User: What chemical problem does this site pose for a binder?

Reply: The target, a NIPSNAP domain-containing protein from Sphingomonadaceae, mixes positively charged arginines with aromatic and aliphatic side chains across helices, strands and a loop. A binder has to cover the greasy patches while accommodating the charges beside them. All structures and outcomes discussed here are computed, not measured.

User: These are the sequences, the binder being an 82-residue minibinder.

Target: MIVEERNYSFAPADIGPFLAIYEKEGVHIAKRVLGNLLGYFRTEIGPDLNEIVHLWGFEDLNDRAVRRQALWADPEWRAFAARCPSPVRQRNRLLMPTAWSPIR

Starting design: MEGRPPTMEDLEEARARIRALAAAGNASALIWELFYLADQLQILILHAEYRGMDPEEFRRLKETIEELKREAEEAIEYLESR

Co-folded model of the target and the binder:
């Protein structure tokens, strides 16, 4: 399994509304299409309080490519994105779990 | 199942969406298009690295993605400056 970490930074006024509509609508679409939500976090203490961090598991890079293409082709996801406040920045990384990781 | 890189057709569809969103004044949706393009670039680069790709095709797709990112970014900047 590989893990994708995604970081979204928001304007201060947008993070609350984003999380509210994501909880109501976005998470159900994303879980259905991406398949393996490992965690979804809001920064409590850190250099950017308006940042979220979310983690997704994939079988491999090919599985990630298939699922992310499917997400952007999903009409429910497109409709959600059109109504949702956007982050101002996204960053990501792809991670390999160590043998002792409880997520592996 | 085999993941595929973006095609020129995918990118022309993205161009049409970006132009429609810019005309509609929807900066937030334009930012979501930037995230779509970032995903496409990563998929393209990884596909070329692990599966191989004609270098001219890779360059053309990569340049088109980067052009679309600039177009969306310029539209966002214009809308936010109003």

The first trial combines E2R and Y36F. The binder's loop residue E2 only grazes the target's N62 and V66, while Y36, on helix 2, rests against target W72. What happens?

Reply: The pair comes out far behind in the prediction, with no reliable placement on the target. Reversing a charge and removing a hydroxyl together leaves the cause unclear.

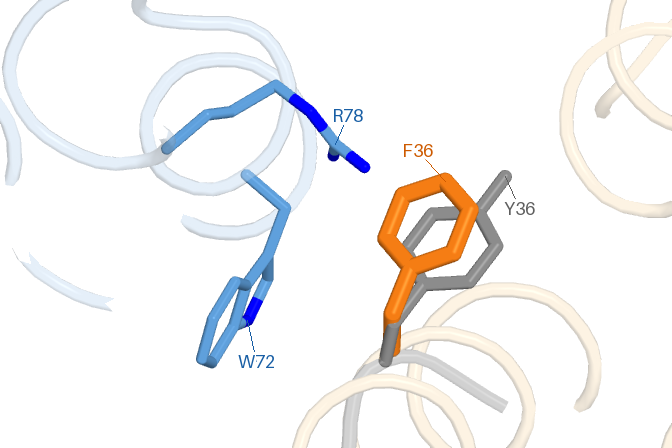
Y36F beside target W72 and R78, with the old side chain gray, the new one orange and target residues blue. The close-ups each come from a single predicted structure, whose polar contacts are dashed; the text follows the consensus of the predictions, so the two can differ.

User: What about M1Y? Binder M1 lies against target V66 and makes a backbone hydrogen bond with N62.

Reply: Predicted affinity is much lower, and the binding mode becomes uncertain. A rigid ring may fit poorly where flexible methionine sits.

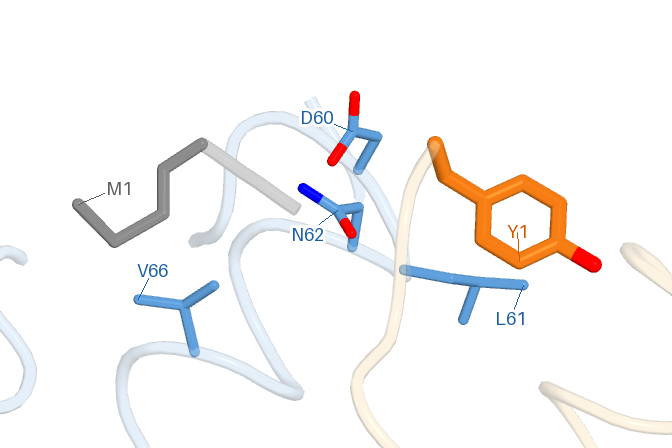
M1Y overlaid on the earlier pose, with target D60, L61, N62 and V66.

User: Binder R17, on helix 1, leans on target R78 despite their like charges. How does R17N fare?

Reply: The modelled interaction gets weaker. Asparagine hardly reaches R78, and binder M1 loses contact with V66. Arginine's packing may outweigh the repulsion.

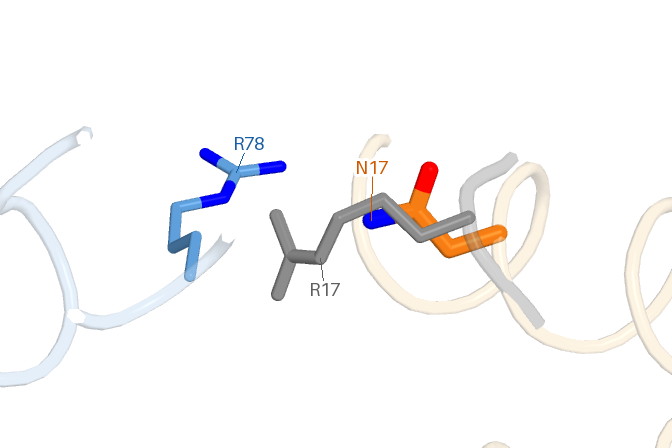
R17N near target R78.

User: And R17I, at that same contact with R78?

Reply: It is predicted to be strongly deleterious, leaving no dependable pose. A short, branched hydrocarbon apparently cannot replace arginine's long chain and flat, charged tip.

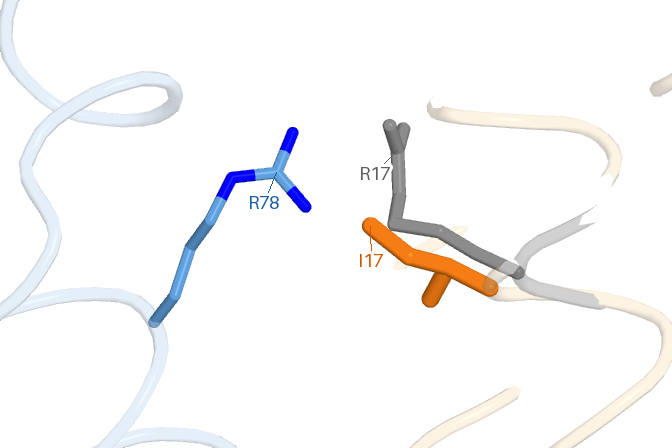
R17I with target R78.

User: Binder D39, on helix 2, forms salt bridges with target R6 and R68, and both touches and hydrogen-bonds to W72. What does D39L do?

Reply: It is expected to reduce affinity sharply, and no convincing complex emerges. Leucine is similar in size but can make neither salt bridges nor side-chain hydrogen bonds, probably leaving those target groups unsatisfied.

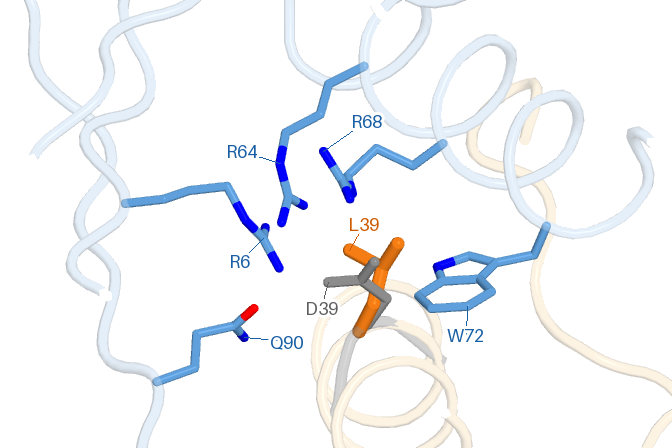
D39L overlaid on the earlier pose, with target R6, R64, R68, W72 and Q90.

User: Suppose Y36F comes with I43E? On binder helix 2, Y36 contacts target W72, and I43 sits against A65 and Q69.

Reply: Predicted affinity is far lower, with no trustworthy pose. Burying a charge against alanine could be costly, but neither change is tested alone.

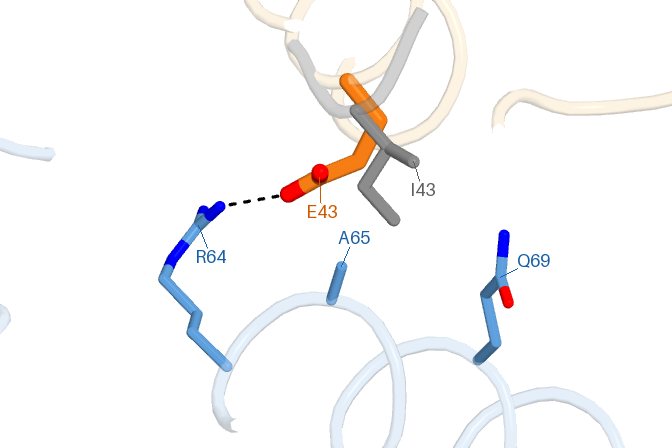
I43E with target R64, A65 and Q69.

User: Binder L46, further along helix 2, meets target L61. How does L46I compare?

Reply: It comes out ahead in the prediction and is carried forward as the working design. Isoleucine also contacts L61, so the contacts alone don't explain the gain; its branching may fit more snugly.

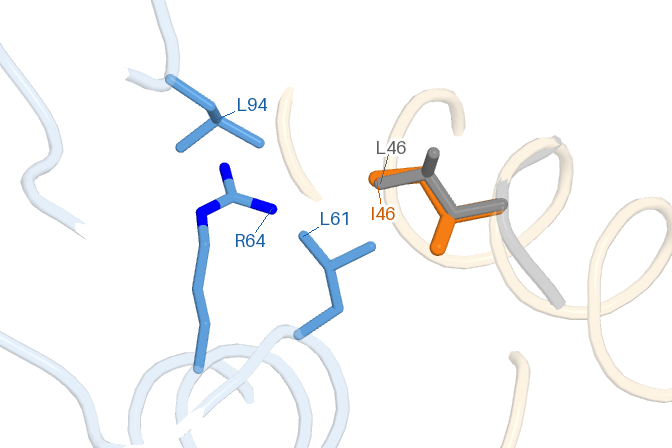
L46I with target L61, R64 and L94.

User: On that design, what about I43T, where isoleucine covers target A65 and Q69?

Reply: The modelled interaction gets much weaker, and the binder has no reliable position. Threonine keeps the branching but is smaller and polar, so it probably covers this patch poorly.

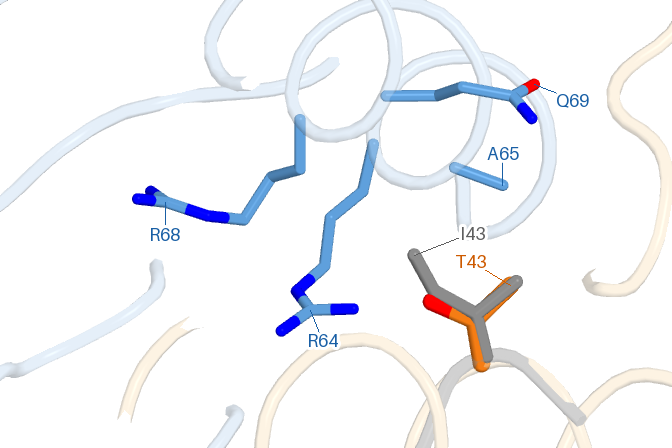
I43T with target R64, A65, R68 and Q69.

User: Next come R17E and I43N together. Binder R17 is close to target R78, and I43 adjoins A65 and Q69.

Reply: The combination is predicted to be highly deleterious and yields no credible pose. Other substitutions at each position already lower predicted affinity, so either could be responsible.

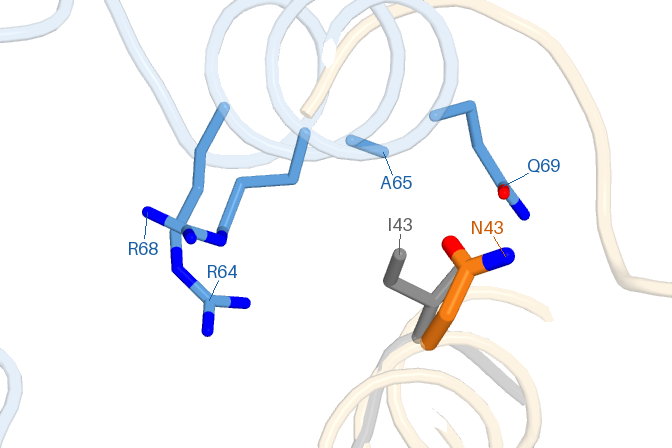
I43N overlaid on the earlier pose, with target R64, A65, R68 and Q69.

User: Binder E33, on helix 2, makes a salt bridge with target R78. What follows from E33I?

Reply: It falls far behind in the prediction. The binder adopts a different pose, in which isoleucine has no consistent target contact. The charge pair probably helps orient the helix.

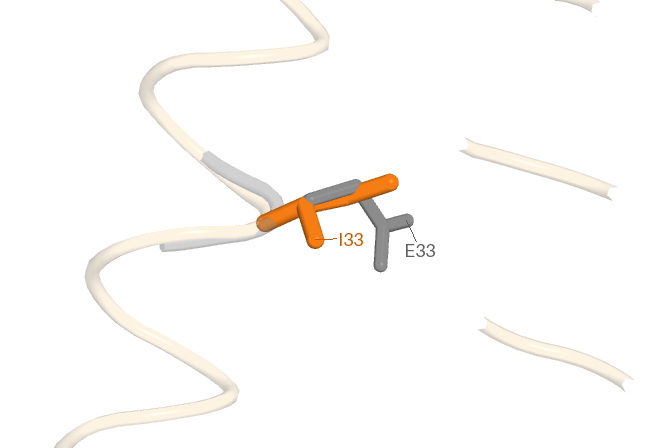
E33I, with the old binder overlaid on the variant's pose and no target residue close enough to draw.

User: How about D39E? The binder's aspartate pairs with target R6 and R68, lies against R68 and hydrogen-bonds to W72.

Reply: Predicted affinity is lower. Glutamate keeps those contacts and adds a salt bridge to R64, while binder W32 gains a hydrogen bond to the C84 backbone. However, binder R4 loses its backbone hydrogen bond with Q69, F35 loses W72, and I43 loses A65. The extra methylene may nudge the helix out of place.

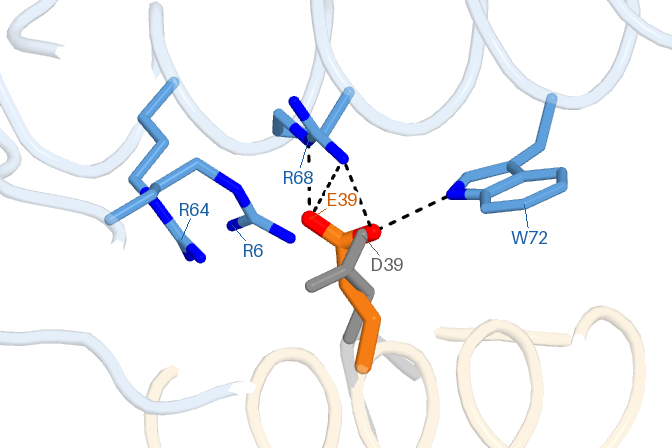
D39E with target R6, R64, R68 and W72.

User: What if I43M replaces the isoleucine against target A65 and Q69?

Reply: That is expected to reduce affinity greatly, although methionine keeps both contacts and also reaches R68. The contacts don't account for this; isoleucine's compact, nonpolar shape may be what matters.

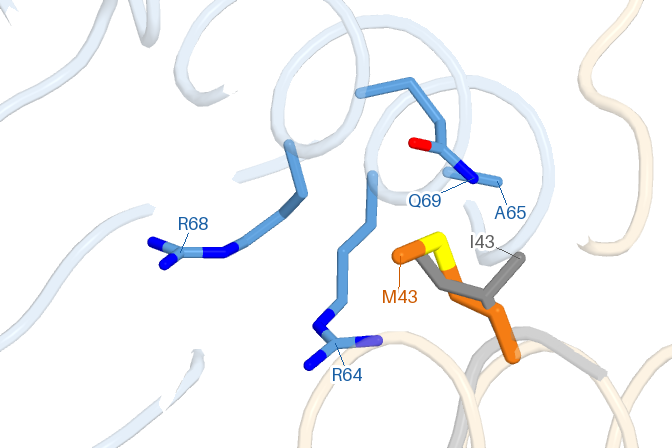
I43M with target R64, A65, R68 and Q69.

User: Now S28N with F35V, both on binder helix 2. S28 hydrogen-bonds to the backbone of target S86, and F35 touches W72, P87, R89 and Q90.

Reply: The modelled interaction gets stronger, and both changes join L46I in the working design. N28 hydrogen-bonds to the C84 and S86 backbones and the S86 side chain, and rests on P85. V35 retains only W72 and Q90, while binder W32 gains contact with P85 and a hydrogen bond to the C84 backbone. The helix may settle closer to this target loop, but neither change can be credited alone.

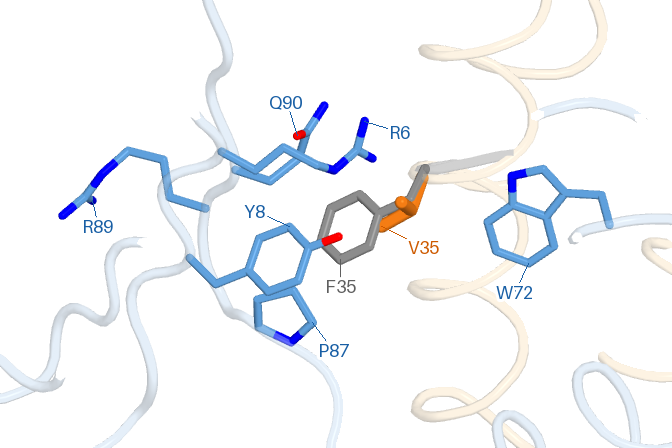
F35V with target R6, Y8, W72, P87, R89 and Q90.

User: How does Y36D do, replacing the binder's ring against target W72?

Reply: Predicted affinity is much lower. Aspartate still touches W72 and forms a salt bridge with R78, and binder W32 now meets W72 too. These additions apparently cannot replace tyrosine's broad aromatic surface.

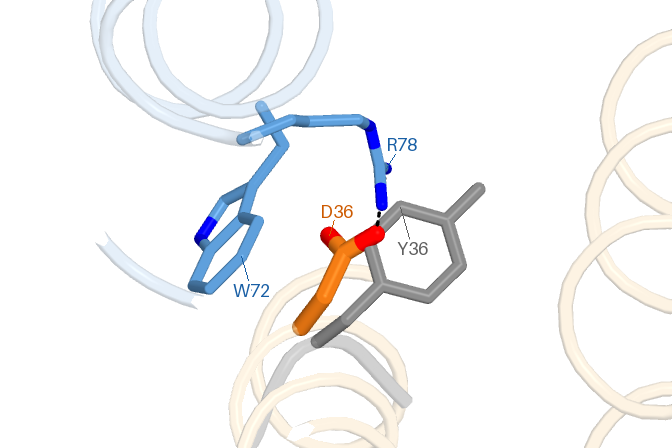
Y36D with target W72 and R78.

User: What about D39Y with Q42K? Binder D39 now sits near the like-charged target E4, pairs with R6 and hydrogen-bonds to W72. Q42, on the same helix, hydrogen-bonds to R64 and N92.

Reply: Together they are predicted to be severely deleterious, with no dependable pose. Removing an acid and adding a base plausibly suits this arginine-rich patch badly, though their effects cannot be separated.

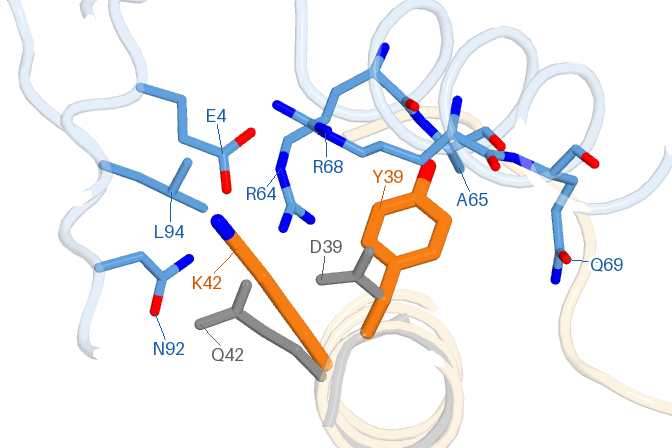
D39Y and Q42K overlaid on the earlier pose, with target E4, R64, A65, R68, Q69, N92 and L94.

User: And R17D, which puts an opposite charge where binder R17 leans on target R78?

Reply: It comes out far behind in the prediction. Aspartate makes no lasting target contact. Elsewhere on the binder, E33 loses its salt bridge with R78, M1 its backbone hydrogen bond with N62, and N28 its contact with P85. Arginine's reach and packing seem to count for more than simple charge matching.

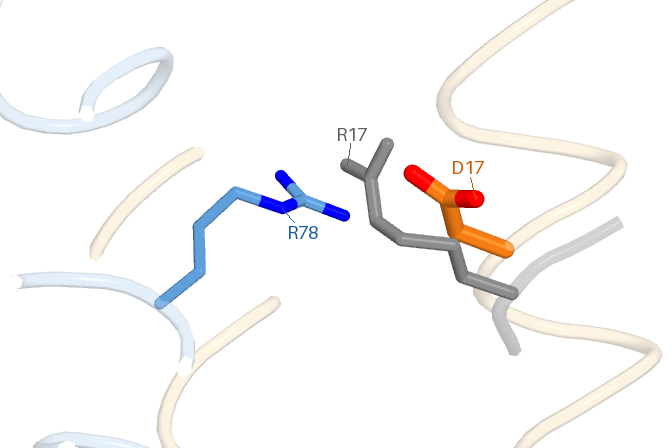
R17D with target R78.

User: Which design is best overall?

Reply: The one carrying S28N, F35V and L46I. Its predicted affinity is far higher than the starting design's, and its interface is modelled with confidence.

Final design: MEGRPPTMEDLEEARARIRALAAAGNANALIWELVYLADQLQILIIHAEYRGMDPEEFRRLKETIEELKREAEEAIEYLESR

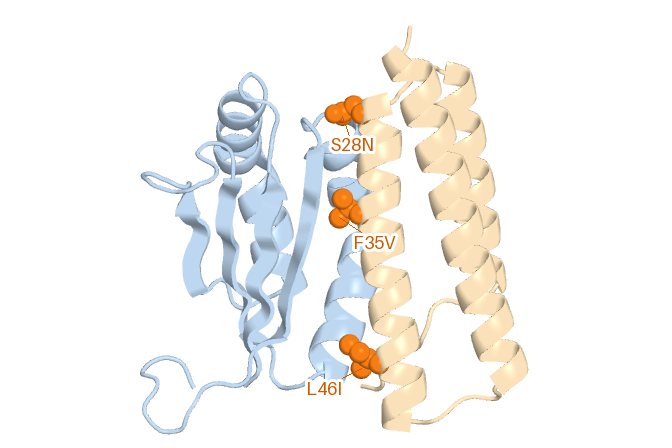
The final complex, with the target pale blue, the binder pale orange and side chains differing from the start as orange spheres.

User: So what does this target want from a binder?

Reply: The predictions favor an interface carried mainly by binder helix 2. It needs a short acid, D39, facing target R6 and W72, and another acid, E33, paired with R78. Binder Y36 supplies a ring against W72, while the branched, nonpolar I43 and I46 cover A65 and L61. N28's amide and the small V35 are favored as a pair, flanking W32, which is never varied but spreads over target F18, A81 and the C84–P87 loop.

Outside that helix, the predictions favor flexible M1 against target V66 and long R17 against R78. They argue against shortening R17, lengthening or neutralizing D39, removing E33's charge, and replacing I43 with a polar or unbranched side chain. An extra salt bridge is not expected to help when it costs the packing around it.